Researcher: The target is methylmalonyl-CoA epimerase from an Acidobacteriota bacterium: MIRALDHVAVAVRRMEERLAFWETLGLRCAETRQVASEGVKVGFLPVAGVRLELLEPTGADSPVAKFLGRRGEGIHHLCLRVDSVAAAVRDLERRGVRIVGGIRDGADGAPITFLHPRDAGGVLIELTEAPAPASGSPQGTRRLAKP

The starting binder is an antibody Fv: VH: QVQLQESGPGLVAPSQSLSITCTVSGFSLSLHGVNWVRQPPGKGLEWLGMILSGGITGYNSALKSRLSISKDNSKSQVFLKMNSLHTDDTARYYCAREFYESFAYWGQGTTVTVSS VL: DIVLTQSPASLSASVGETVTITCRASGNIGTNLAWYQQKQGKSPQLLVYYASILVDGVPSRFSGSGSGTQYSLKINSLQPDDFGSYYCQHDDWTTTFGGGTKLEIK

Structure prediction before any mutation:
Amino acid sequence: MIRALDHVAVAVRRMEERLAFWETLGLRCAETRQVASEGVKVGFLPVAGVRLELLEPTGADSPVAKFLGRRGEGIHHLCLRVDSVAAAVRDLERRGVRIVGGIRDGADGAPITFLHPRDAGGVLIELTEAPAPASGSPQGTRRLAKP
Amino acid sequence: QVQLQESGPGLVAPSQSLSITCTVSGFSLSLHGVNWVRQPPGKGLEWLGMILSGGITGYNSALKSRLSISKDNSKSQVFLKMNSLHTDDTARYYCAREFYESFAYWGQGTTVTVSS
Amino acid sequence: DIVLTQSPASLSASVGETVTITCRASGNIGTNLAWYQQKQGKSPQLLVYYASILVDGVPSRFSGSGSGTQYSLKINSLQPDDFGSYYCQHDDWTTTFGGGTKLEIK
């Protein structure tokens, strides 16, 4: 079912300040992307075939701004890659795992869903699958799933 | 659109110093690192060094004693300085933006000739 | 310090042929290897990063493969526009390039 850890998303107040810290650990920003529809700026930091994503809100209405107001900076969510989100949802619901918000298209067109954080001890978990036309490498970049 | 453009002196005498400016647009130097690469006429690519978004620098160990890389984020400029020039420093000098441990965006380069 | 050794240093081929260029690393670098094309008088252009990921817009007749210490760039069905020099590159805080491979029309 689970094929990989796709990314860890971290809510940050100022990406520039947080990037300086991550650079002291030897990580580097591979790319940035502004996602106006979700009110975030995203910095992509590869870590041995997994991606760290720094999420900076671009406005007060951003879900990331709300997260920052309630919890401060920190891990926003984990994203796990599956072969099929639809199949994973059916199997997980049969096993009693609560799915939140149904299945919907992620920002890069791949299906996504969320697992209720109470089932994971307070951790927000996203499931995604690779877009059908994209072929990934064993390591490297997938298109960003939007927060 | 990401663009980088090098500006240098063209002709420099041996034993003097080289200064090259990389002017960037379409991205922020506070979020992206920049690298310097040179290519002598008819020869391969040689990495010189880098400056990361937070200001950390790294240099080619063979050239480190002669190199200095700095930047001004507000002017969107990265600076390469090389001291004690030799005729072997004749090359085309490029700046390039980092992309997943590689260089996807390059300037067109500027040629520097070291000759008396 | 990692050294990249490209082979062959030069290669002649005809339009329509398939060629393979190799890059050998002096130590294990995993998949952390990139390939560039440079046409005469132009800046290098990134073709492949992380050994096998093709840059958007690069023709699918290009492919990269390898891991550990051995890497290949394969060009299927050569086109006139593919002739030029090719470089491999590794980045581990500092960067090194291979010596290059010149691909010439036969």

What does the site look like?

Modeller: It spans a helix bearing Glu16 and Glu23, a loop with Gly26 and Arg28, strands carrying Ala30 to Thr32, Phe44 and Pro46, and the C-terminal tail. Target residues have no prefix, while H: and L: mark the antibody's heavy and light chains, each numbered sequentially. All structures and binding effects here are computed, not measured.

Researcher: Taking the best design so far as the parent each time, is H:Ser53→His bad news for binding?

Modeller: Yes, it is predicted to be very bad news. In the parent, this CDR-H2 serine hydrogen-bonds to Glu23 through both backbone and side chain. The variant has no reliable pose, perhaps because the ring cannot fit so close to the helix.

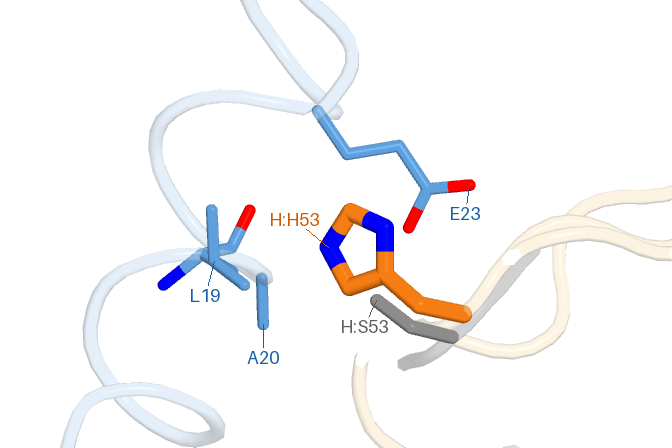
H:Ser53→His near Leu19, Ala20 and Glu23, with the old side chain gray, the new one orange and the target blue. In every panel, a dashed line is a polar contact in that particular model; the text goes by what most predictions agree on, which may be fewer bonds.

Researcher: Does L:Ile53→Leu improve on the parent?

Modeller: No, predicted binding is on a par. The CDR-L2 isoleucine rests against Ser137 in the tail. With leucine the pose shifts and no lasting contact remains, suggesting that this one matters little.

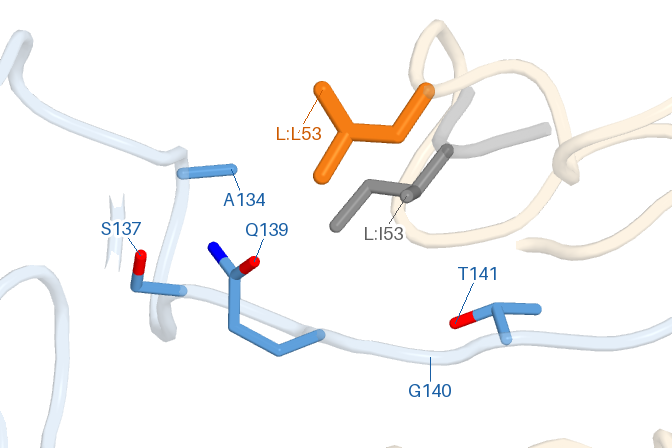
L:Ile53→Leu with tail residues including Ser137 and Gly140.

Researcher: Does the H:Tyr105→Gln variant lose or gain affinity?

Modeller: Neither, in the prediction. This CDR-H3 tyrosine only grazes Glu31, and glutamine makes no stable contact. As the pose adjusts, Glu31 loses its salt bridge with H:Arg97 but gains a hydrogen bond from H:Tyr100, and the light chain picks up tail contacts. These changes may cancel out.

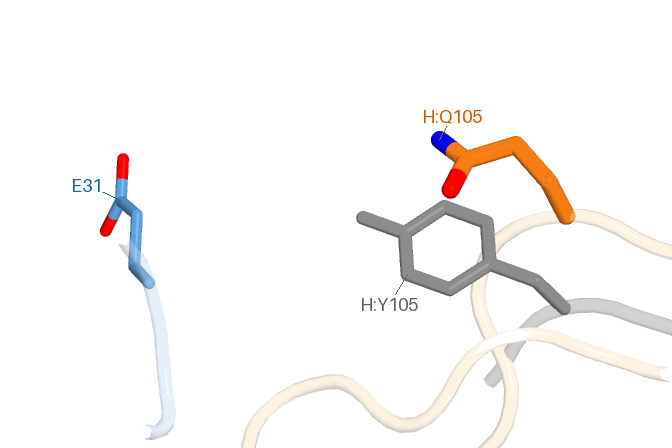
H:Tyr105→Gln with Glu31.

Researcher: Characterise the outcome of H:Ser53→Glu.

Modeller: Severely impaired binding is predicted, with no dependable pose. Glutamate puts a negative charge where serine hydrogen-bonds to Glu23. Repulsion may contribute, but histidine fares as badly, so size is the likelier shared cause.

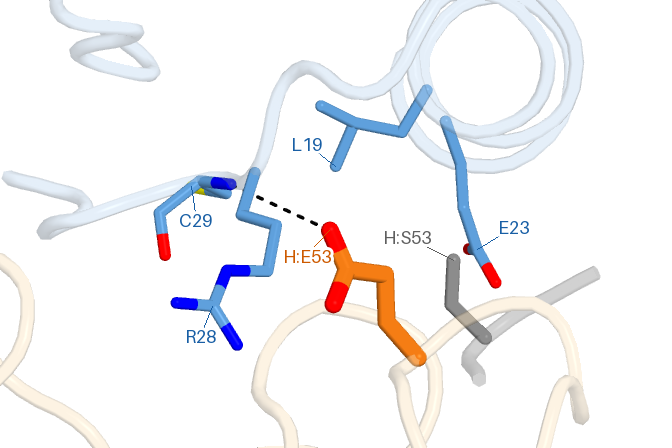
H:Ser53→Glu with Leu19, Glu23, Arg28 and Cys29.

Researcher: Is binding lost with H:Ile56→Leu?

Modeller: No, it is predicted to be preserved. In CDR-H2, isoleucine lies against Glu23 and Thr24. Leucine, similarly sized and hydrophobic, keeps only Thr24 in a shifted pose, which apparently suffices.

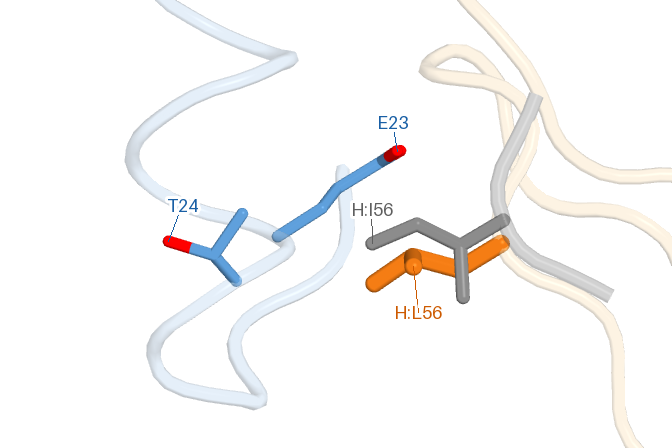
H:Ile56→Leu with Glu23 and Thr24.

Researcher: Is H:Met50→Ile bad news?

Modeller: No, it is expected to be neither good nor bad. The pose moves, but both hydrophobic side chains merely brush Arg28 from CDR-H2, so little seems to be at stake.

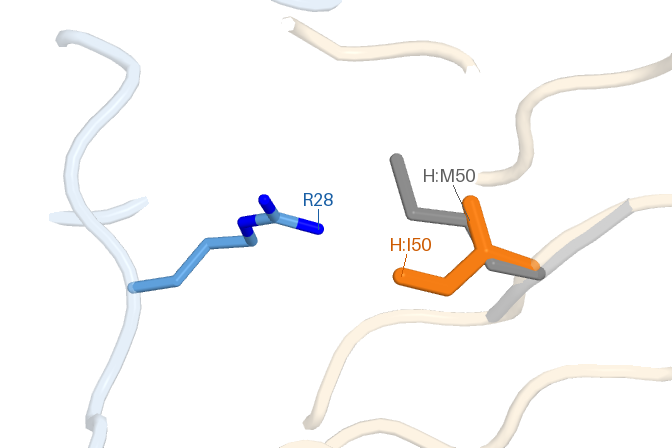
H:Met50→Ile with Arg28, the old binder laid onto the new pose.

Researcher: Compared with the parent, does H:Ile56→Tyr improve binding?

Modeller: No, predicted binding declines. Tyrosine keeps the Thr24 contact and gives up Glu23. Leucine does the same without penalty, so the contacts alone don't explain the drop. The bulkier ring may sit less comfortably against the helix.

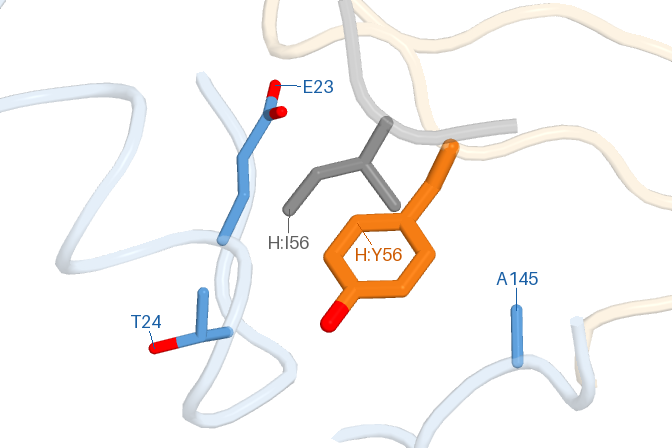
H:Ile56→Tyr with Glu23, Thr24 and Ala145.

Researcher: Does H:Ile56→Thr + L:Asp56→Trp lose or gain affinity?

Modeller: Neither gain nor loss is predicted. The smaller threonine gives up isoleucine's packing and only skims Glu23. In CDR-L2, tryptophan leans on Lys146, whereas aspartate has no steady partner. One may offset the other, or both may matter little.

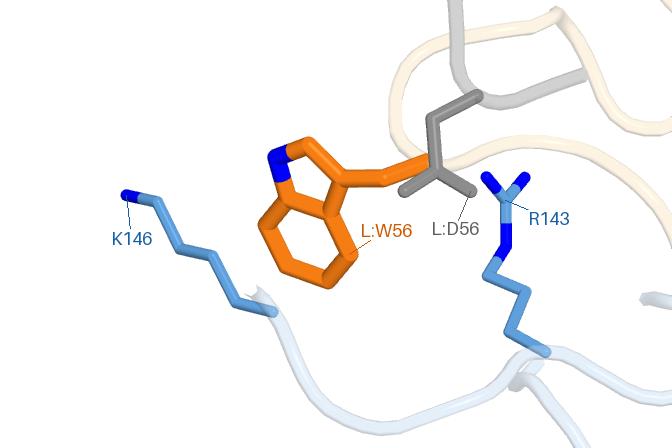
L:Asp56→Trp with Arg143 and Lys146.

Researcher: How would you characterise H:Tyr100→Asn?

Modeller: Predicted binding is badly impaired. The CDR-H3 tyrosine covers Ala30, Glu31 and Pro46 on the strands, and with asparagine no convincing pose emerges. A small polar side chain probably cannot replace the ring's broad contact with this partly nonpolar patch.

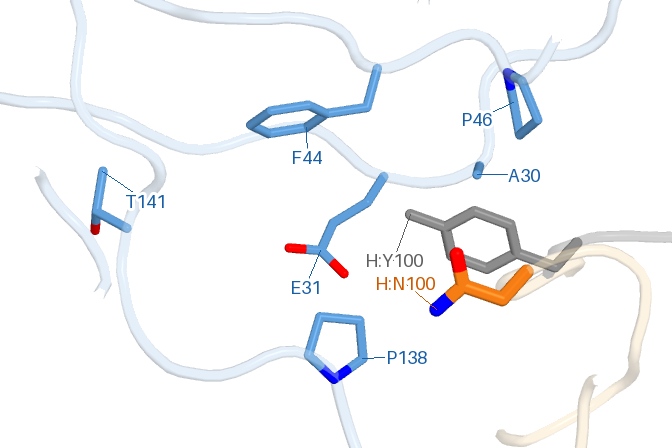
H:Tyr100→Asn with residues including Ala30, Glu31, Phe44 and Pro46.

Researcher: Is binding lost with H:Ser53→Gln + L:Ser52→Leu?

Modeller: Yes, it is predicted to fall steeply, leaving no trustworthy pose. H:Ser53 holds Glu23, while L:Ser52 in CDR-L2 hardly reaches Ser137. The mutations aren't separated, but given histidine and glutamate, I suspect the heavy-chain change. Glutamine is neutral, which again points to size.

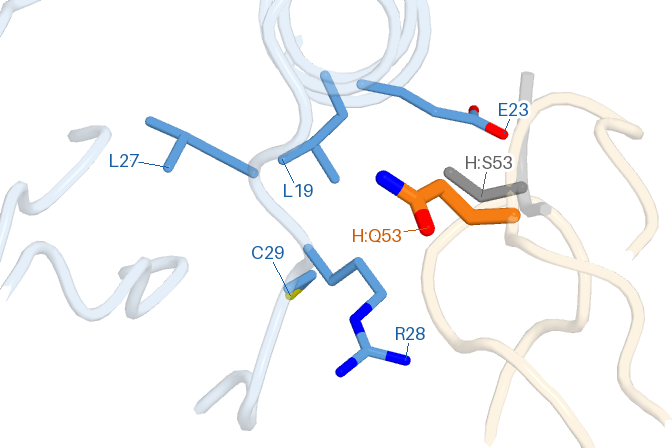
H:Ser53→Gln with residues including Leu19, Glu23 and Arg28.

Researcher: Is H:Glu101→Arg bad news for binding?

Modeller: No, it is predicted to be good news, and this variant becomes the parent. The CDR-H3 glutamate forms a salt bridge with Arg28. In a shifted pose, arginine packs against Arg28 despite their like charges. Arginines can stack, and nearby H:Glu98 and L:Asp91 may balance the charge, but the contacts don't clearly explain the gain.

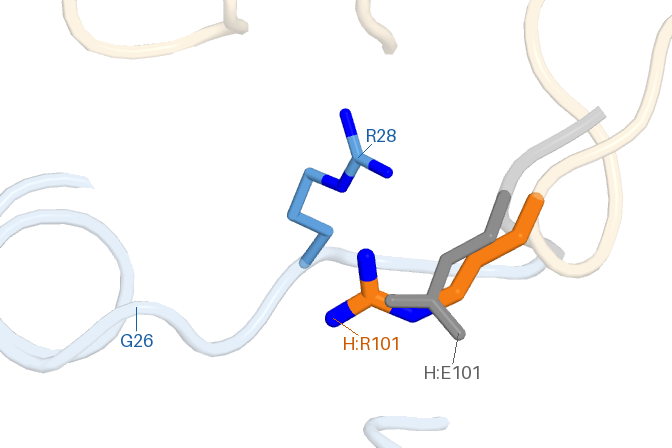
H:Glu101→Arg with Gly26 and Arg28.

Researcher: Does H:Tyr100→Trp + L:Asp91→Glu improve on this parent?

Modeller: Yes, predicted binding improves, and both mutations are carried forward. Tyrosine here touches Ala30, Pro46, Pro138 and Leu144. Tryptophan keeps the first two, trades the tail contacts for Phe44 and Arg51, and hydrogen-bonds to Glu31. In CDR-L3, the longer glutamate retains aspartate's salt bridge with Arg28.

The pose also shifts: L:Asp92 and L:Trp93 gain backbone hydrogen bonds to Arg28, L:Tyr50 meets Pro46, and H:Arg97 loses its bridge to Glu31. The larger ring plausibly covers the strands better, but neither mutation can take the credit alone.

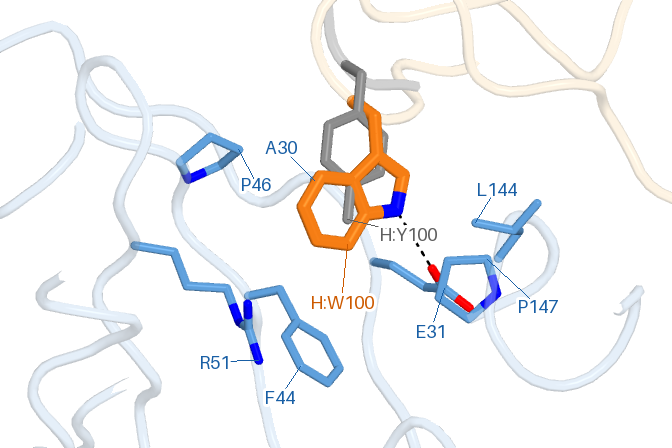
H:Tyr100→Trp with residues including Ala30, Glu31, Phe44, Pro46 and Arg51.

Researcher: Does H:Leu52→Arg + H:Glu98→Phe lose or gain affinity?

Modeller: It loses a great deal of predicted affinity and has no reliable pose. H:Leu52 in CDR-H2 packs against Glu23 and Arg28, while H:Glu98 in CDR-H3 forms a salt bridge with Arg28. The pair removes an acid and adds another positive charge beside that arginine. Either change, or both, could be responsible.

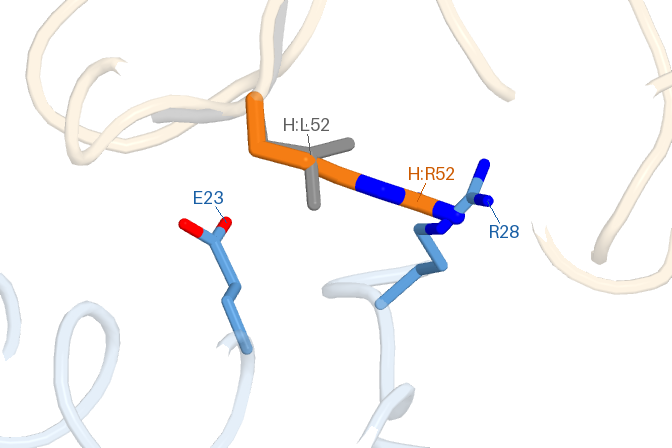
H:Leu52→Arg with Glu23 and Arg28, the variant laid onto the parent's pose.

Researcher: Characterise the outcome of H:Leu52→Ile + L:Tyr50→Asp.

Modeller: Predicted binding is essentially unchanged, so the parent stays. Isoleucine preserves leucine's packing on Glu23 and Arg28, while aspartate in CDR-L2 drops tyrosine's contact with Pro46. Elsewhere, H:Arg97 regains Glu31 and H:Trp100 adds a backbone hydrogen bond with Ala30, but H:Arg101 loses one to the Gly26 backbone. The exchanges appear to even out.

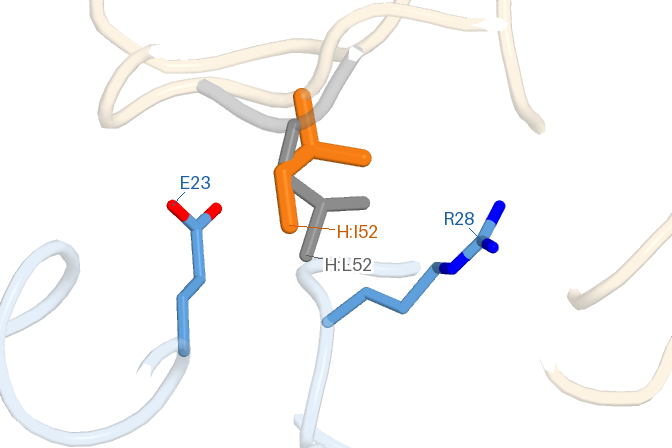
H:Leu52→Ile with Glu23 and Arg28.

Researcher: Is binding lost with H:His32→Tyr?

Modeller: No, the prediction is a gain, and the mutation is kept. In the parent, this CDR-H1 histidine only rests on Thr32. Tyrosine packs against Glu31 as well and hydrogen-bonds to both the backbone and side chain of Thr32, so its reach and hydroxyl probably suit this strand. Meanwhile H:Leu31 loses touch with Thr32, and L:Asp56 gains a salt bridge with Arg143.

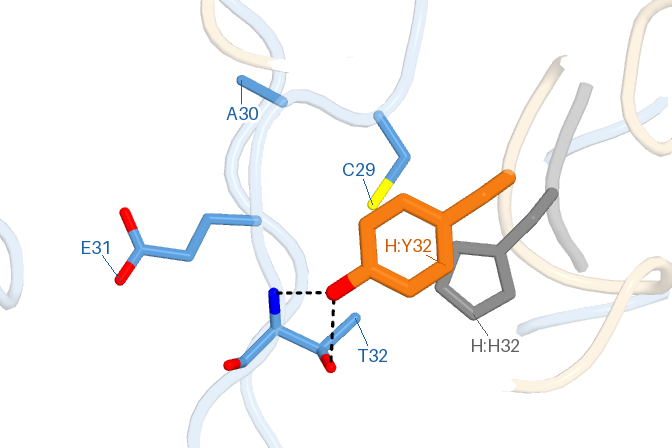
H:His32→Tyr with Cys29, Ala30, Glu31 and Thr32.

Researcher: Which design is best overall?

Modeller: The one carrying H:His32→Tyr + H:Tyr100→Trp + H:Glu101→Arg + L:Asp91→Glu. It is predicted to bind far better than the starting antibody, with a confidently modelled interface. Its sequence is: VH: QVQLQESGPGLVAPSQSLSITCTVSGFSLSLYGVNWVRQPPGKGLEWLGMILSGGITGYNSALKSRLSISKDNSKSQVFLKMNSLHTDDTARYYCAREFWRSFAYWGQGTTVTVSS VL: DIVLTQSPASLSASVGETVTITCRASGNIGTNLAWYQQKQGKSPQLLVYYASILVDGVPSRFSGSGSGTQYSLKINSLQPDDFGSYYCQHEDWTTTFGGGTKLEIK

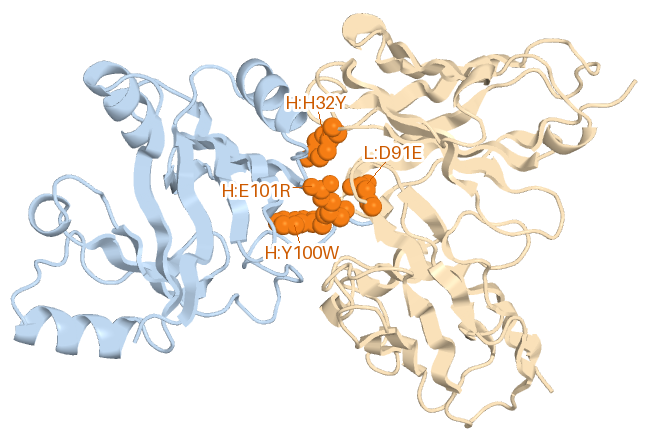
The final complex, with the target pale blue, the binder pale orange and the changed side chains as orange spheres.

Researcher: What does this target want from a binder?

Modeller: Along the helix, the predictions favor a small serine at H:53, holding Glu23 together with the H:Gly54 backbone, and medium aliphatic side chains at H:52 and H:56. H:Ser30 and H:Leu31 add contacts around Glu16. On the strands they favor large aromatics that also hydrogen-bond: tryptophan at H:100 over Ala30, Glu31, Phe44 and Pro46, and tyrosine at H:32 against Thr32.

Around Arg28, they favor acids at H:98 and L:91 and backbone hydrogen bonds from CDR-L3, yet prefer arginine to glutamate at H:101, so not every salt bridge is worth keeping. Tail contacts come and go and seem less important. The predictions argue against enlarging H:53, placing tyrosine at H:56, shrinking H:100 to a small polar residue, or combining a positive charge at H:52 with loss of the H:98 acid.